Interviewer: How does a binder grip a surface where small hydrophobic patches lie among charged side chains and exposed backbone? That is the problem posed by this helix-turn-helix domain-containing protein from Streptomyces.

The target sequence is: MPQGDKRSRRPVGYVLEGTWPGAVLDDHHGARVAQEVAARLRKVVDANGWSMVEVARRTGIDRLTVTRVLAGEVWPDLLTIATLEKTLDVDLWPGREPGNPPR

The starting minibinder, 77 residues long, is: HLSPGEREALQAEIKKPLNKMLAGVIKIMKLLEKILSLLERLHGEENPAVKKFARKGDDAISAAISTIAKALSAADQ

Folding the sequences together gives this model.
Amino acid sequence: MPQGDKRSRRPVGYVLEGTWPGAVLDDHHGARVAQEVAARLRKVVDANGWSMVEVARRTGIDRLTVTRVLAGEVWPDLLTIATLEKTLDVDLWPGREPGNPPR
Amino acid sequence: HLSPGEREALQAEIKKPLNKMLAGVIKIMKLLEKILSLLERLHGEENPAVKKFARKGDDAISAAISTIAKALSAADQ
Repeated sequence: MPQGDKRSRRPVGYVLEGTWPGAVLDDHHGARVAQEVAARLRKVVDANGWSMVEVARRTGIDRLTVTRVLAGEVWPDLLTIATLEKTLDVDLWPGREPGNPPR
Repeated sequence: HLSPGEREALQAEIKKPLNKMLAGVIKIMKLLEKILSLLERLHGEENPAVKKFARKGDDAISAAISTIAKALSAADQ
């Protein structure tokens, strides 16, 4: 995206106030999408009482990848989001307006 | 006042230990996974104390990674 910012902030770097992923972010659409993905993922994980090891086992996604997405350390890629949605049976992508209810 | 070159050098000096810390947290996470595997073999996968330990460990690792990543982003400003 803005690779004029080639040392790109990580999603959590856009936090102005509060604690990721529930924080108030700077005006950056991609970061708000990443925030919503992380928040929805945290919610389904908490609702089921899963550890990151259990999430990795259920989804086939490397534990470090899942942890990084939840922590806002990396931008989740399409393959990761799609795989998580399918294996966990949940909507993580918010569409064009972050904050939309999951379907 | 810092020149552009001095600014970049200082930013690199700040990011070095932060990246080392991040790599260290990731190593700790991998060791915790091995410990959890052993604890599950010892006490069973559904043992409540083992599951609680796993969740607390996950939370601590996630918080540490978030903090370091945020600091790395701030160093580039």

Designer: It presents two helices to that surface. The structures and outcomes here are all computed, and no experiment supports them. Each step is compared with the reference, the best design so far.

Interviewer: What does E33→R do in the binder's first helix?

Designer: E33 rests against target V53 and R63, forming a salt bridge with the arginine. The change is predicted to destabilize the complex severely. No reliable bound arrangement emerges, probably because attraction to R63 becomes repulsion.

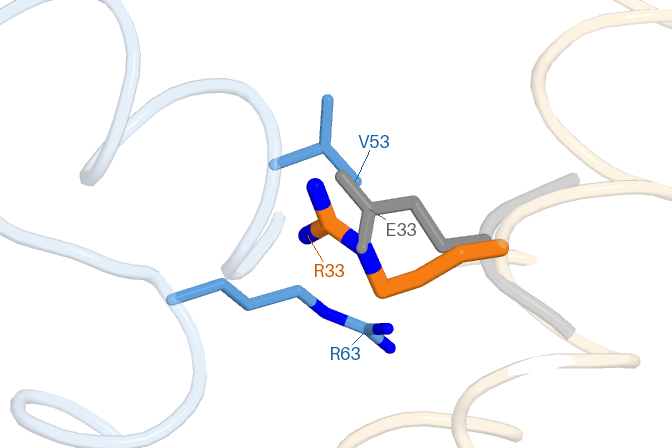
E33→R overlaid on the reference pose, with the old side chain gray, the new one orange, and target V53 and R63 blue. These views use one predicted model apiece and draw its polar contacts as dashes; the text follows the consensus of the predictions, so the two can differ.

Interviewer: And L72→D, in the second helix?

Designer: L72 only grazes target R10. Predicted binding is far weaker, and the binder cannot be placed with confidence. That faint contact explains little; aspartate may disturb the binder's own helix or packing.

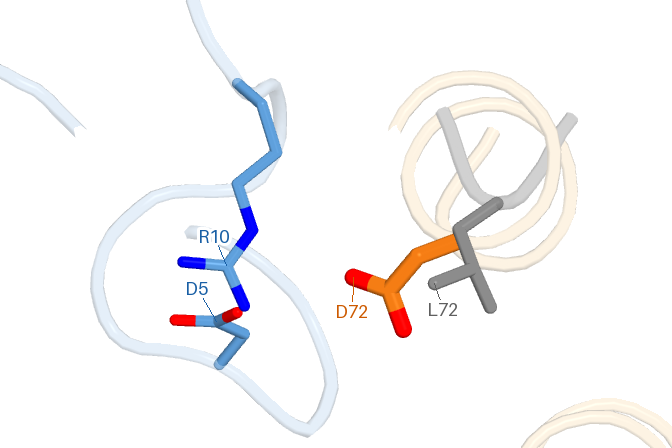
L72→D with target D5 and R10.

Interviewer: What about A69→G?

Designer: Binder A69 sits against target R10 and E73. This is predicted to be very harmful, leaving no dependable pose. Glycine removes the contacting methyl group and probably loosens the helix too.

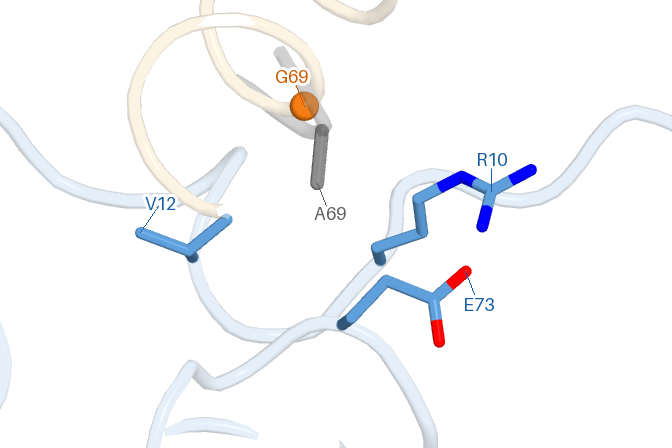
A69→G overlaid on the reference pose, with target R10, V12 and E73.

Interviewer: How does D58→L fare?

Designer: Binder D58 lies against target M52 and hydrogen bonds to its backbone. With leucine, predicted binding is much weaker and the placement uncertain. Leucine's side chain cannot accept a hydrogen bond, so it may leave that backbone without a partner.

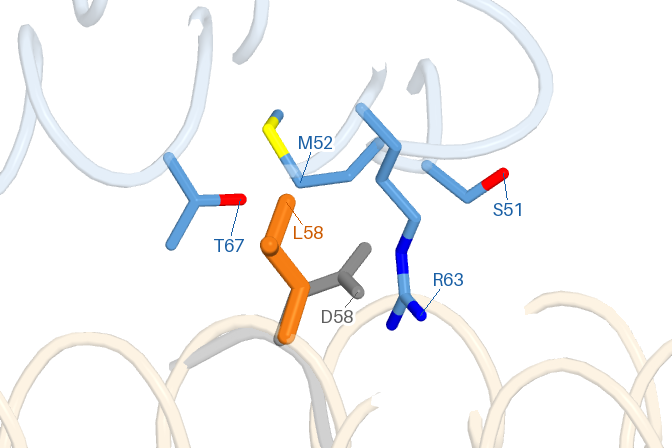
D58→L overlaid on the reference pose, with target S51, M52, R63 and T67.

Interviewer: What happens with K70→E?

Designer: Binder K70 brushes target V12 and V15. Reversing its charge is predicted to destabilize the complex greatly, and no convincing pose remains. Those light contacts do not account for it, though negative charge may be unwelcome here.

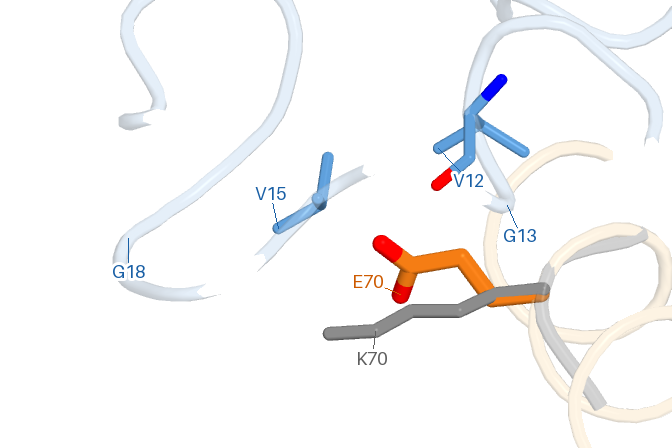
K70→E overlaid on the reference pose, with target V12, G13, V15 and G18.

Interviewer: And K70→I, replacing the same lysine beside those valines?

Designer: That is predicted to be harmless, with no real gain, so lysine stays. Isoleucine settles against target V12, suggesting that a positive charge is dispensable here.

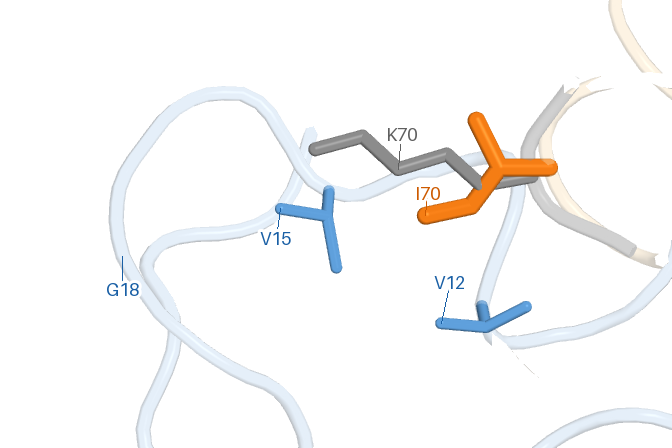
K70→I with target V12, V15 and G18.

Interviewer: What does S66→A do?

Designer: Binder S66 contacts target A71 and hydrogen bonds to its backbone. Predicted binding is weaker. Alanine keeps the contact but loses the hydrogen bond, which points to the hydroxyl as the useful part.

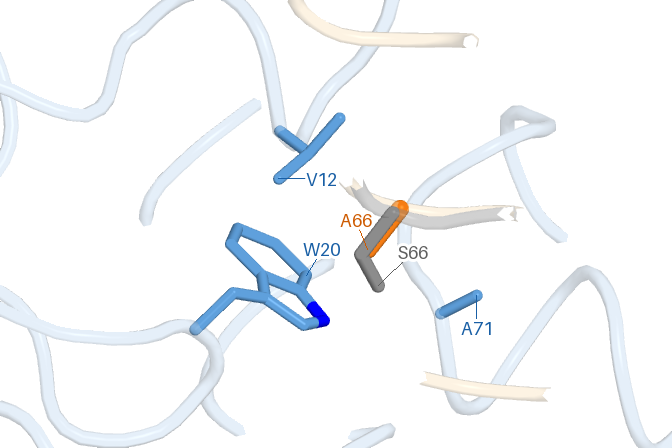
S66→A with target V12, W20 and A71.

Interviewer: And S66→W, at that same contact with target A71?

Designer: It is predicted to be very harmful, with no trustworthy bound structure. The hydroxyl is gone again, and the large ring probably cannot fit so near the target's backbone.

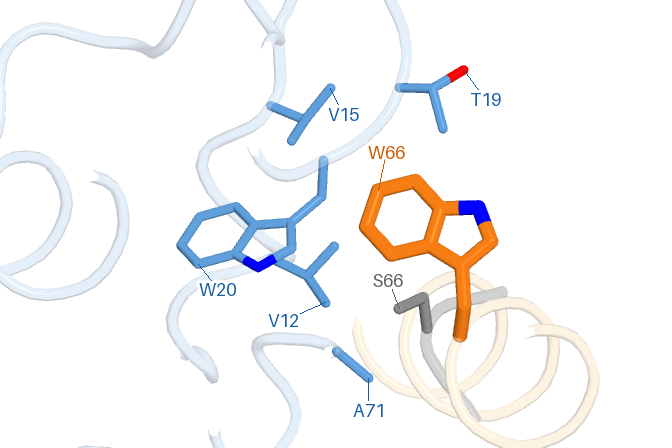
S66→W with target V12, V15, T19, W20 and A71.

Interviewer: What about D76→P, near the binder's end?

Designer: D76 has no consistent contact with the target. Predicted binding is about the same, so the starting design remains the reference. Proline finds no steady partner either, although binder R55 now meets target G49. So near the terminus, there is presumably little helix for proline to disrupt.

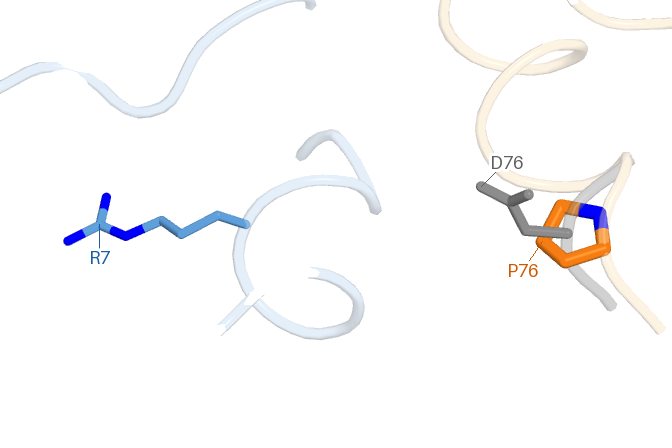
D76→P with target R7.

Interviewer: How does E45→R fare, in the binder's loop?

Designer: E45 also lacks a steady target contact. The change is predicted to stabilize the complex, and this variant becomes the reference. R45 forms a salt bridge with target E54, which seems to outweigh having the target's positive R57 nearby. Elsewhere, binder L36 gains contact with target V53, and binder D58 with target S51.

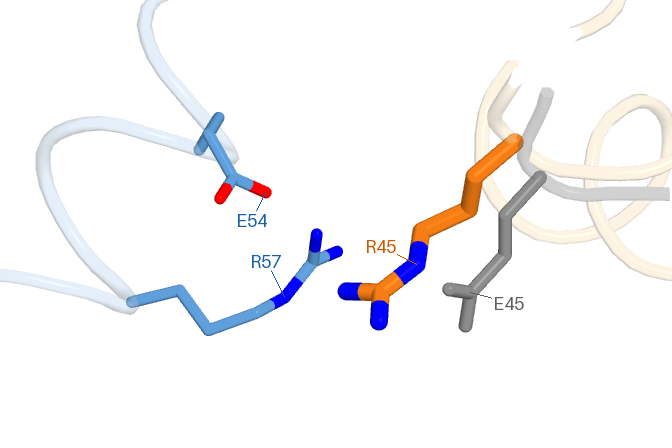
E45→R with target E54 and R57.

Interviewer: With R45 in place, what does E33→D do?

Designer: Binder E33 touches target V53 and R63 and pairs with the latter's charge. Predicted binding is far stronger, so D33 joins the reference. Aspartate keeps the V53 contact and the salt bridge, and its shorter chain may hold the charge in a better position. The contacts alone do not explain so large a gain: binder D58 loses target S51, and binder R55 comes near the like charge of target R42.

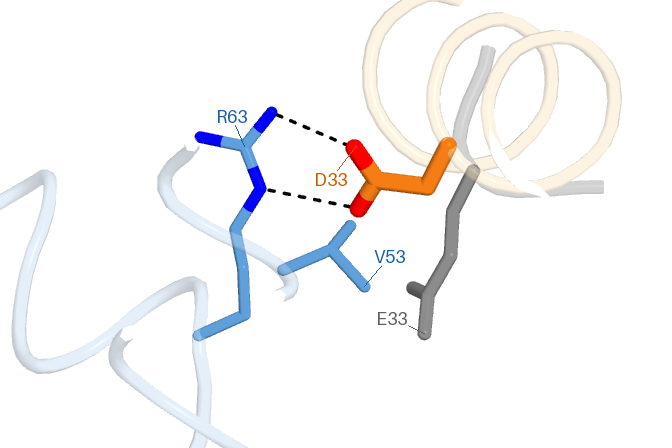
E33→D with target V53 and R63.

Interviewer: And D33→Y?

Designer: It replaces the aspartate that contacts target V53 and bridges to R63. This step is predicted to destabilize the complex badly. Tyrosine lies against both residues but offers no negative charge. Target R63 also loses its contact with binder M29 and a salt bridge with binder D58. New contacts, from binder D58 and K70 to target S51 and V12 respectively, apparently cannot compensate.

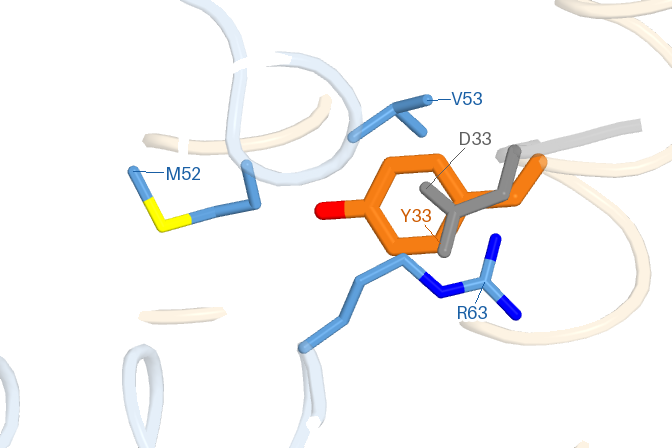
D33→Y with target M52, V53 and R63.

Interviewer: What about K70→Y?

Designer: In this reference, binder K70 leans on target V15. Predicted binding is essentially unchanged, and lysine stays. Tyrosine covers target V12 and G13, while binder D59 loses a salt bridge with target R42. As with isoleucine, an uncharged side chain seems acceptable without offering an advantage.

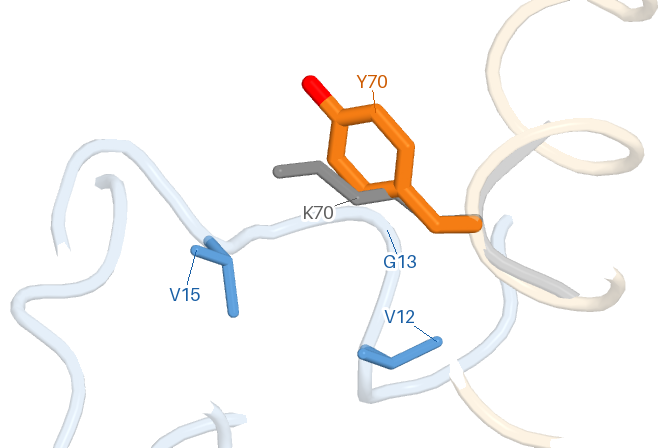
K70→Y with target V12, G13 and V15.

Interviewer: What happens with D76→K?

Designer: Binder D76 now skims target K6 and R7. The change is predicted to be harmful and is dropped. Lysine reaches target S8, but brings positive charge to a basic stretch. Repulsion could explain why it fares worse than neutral proline does in the earlier background.

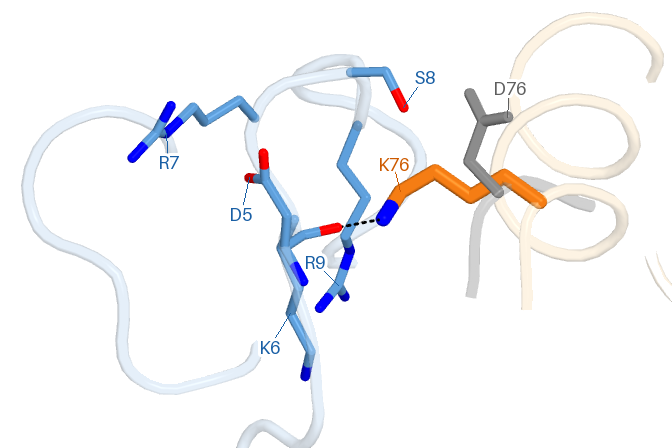
D76→K with target D5, K6, R7, S8 and R9.

Interviewer: How does D33→M fare?

Designer: Binder D33 has its contact with target V53 and its salt bridge with R63. With methionine, predicted binding is much weaker. It touches both residues, binder M29 shifts from target R63 to T67, and binder D58 gains target S51 but loses its bridge to R63. As with tyrosine, packing seems a poor substitute for charge pairing.

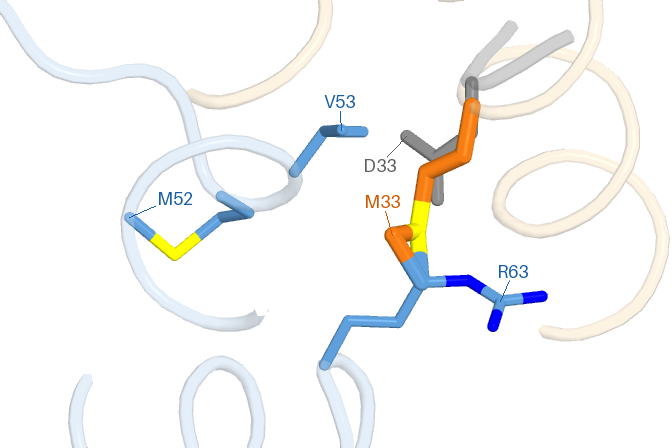
D33→M with target M52, V53 and R63.

Interviewer: And S62→T, in the second helix?

Designer: Binder S62 makes only glancing contact with target T67, L70 and A71. The change is predicted to be helpful and is carried into the reference. Threonine nestles against target L70 and A71, and binder K70 gains contact with target V12. The added methyl group probably fills a small hydrophobic gap.

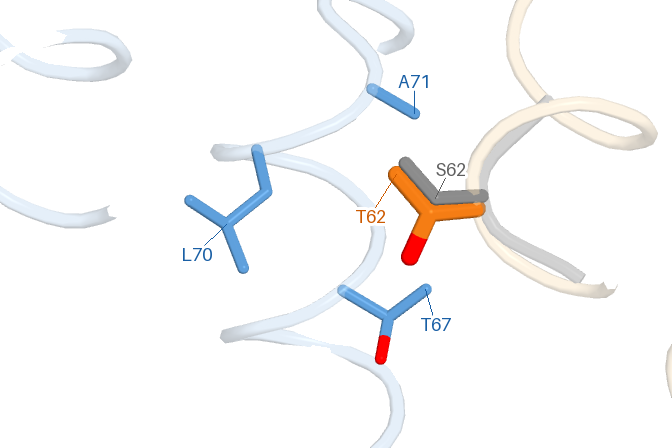
S62→T with target T67, L70 and A71.

Interviewer: What does L32→H do in the first helix?

Designer: Binder L32 scarcely reaches target R63. Histidine is predicted to be harmless but no improvement, so leucine stays. Its contact with R63 is just as faint, suggesting a position at the margin of the interface.

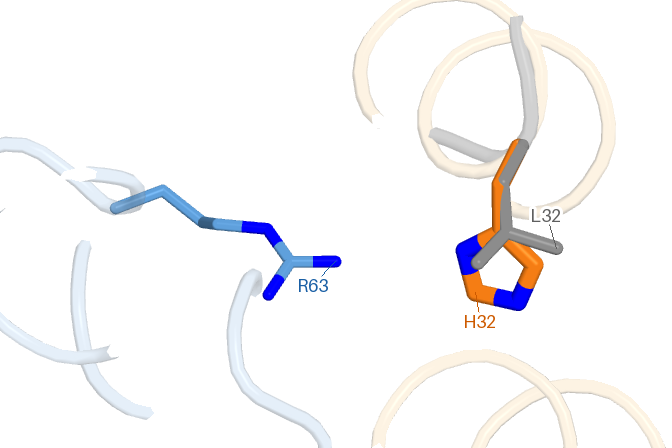
L32→H with target R63.

Interviewer: Which design ranks best overall?

Designer: The one carrying E33→D, E45→R and S62→T. Its predicted binding is far stronger than the starting design's, and its interface is modelled with confidence.

Its sequence is: HLSPGEREALQAEIKKPLNKMLAGVIKIMKLLDKILSLLERLHGRENPAVKKFARKGDDAITAAISTIAKALSAADQ

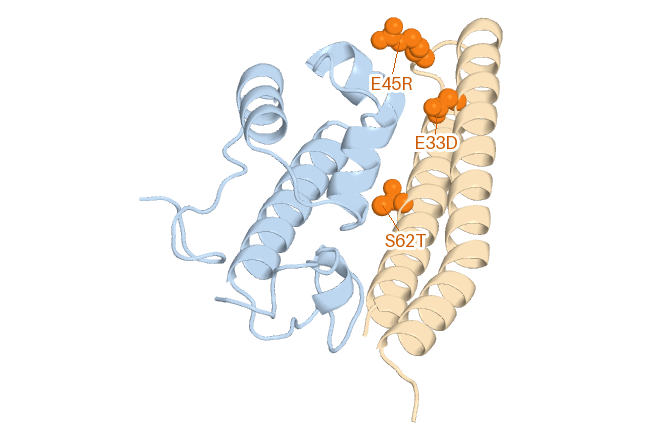
The whole final complex, with the target pale blue, the binder pale orange, and side chains that differ from the start as orange spheres.

Interviewer: So what does this target want from a binder?

Designer: The predictions favor matched charges around a close-fitting centre. Target R63 is best served by acidic partners, the binder's D33 and D58, and D58 also hydrogen bonds to the backbone of target M52. An arginine at binder position 45 suits target E54.

Along the binder's second helix, they favor small side chains: threonine at 62 against target L70 and A71, serine at 66 for the backbone of A71, and alanine at 69 against target E73. The model also places binder I26 and M29 on target L64, and pairs binder E40 and R55 with target R57 and D46 respectively, though no step tests those positions.

On the binder, the predictions argue against losing the acid at 33 or 58, removing the hydroxyl or adding a bulky ring at 66, glycine at 69, negative charge at 70 or 72, and lysine at 76. Positions 32 and 70 appear to allow some variety among uncharged side chains.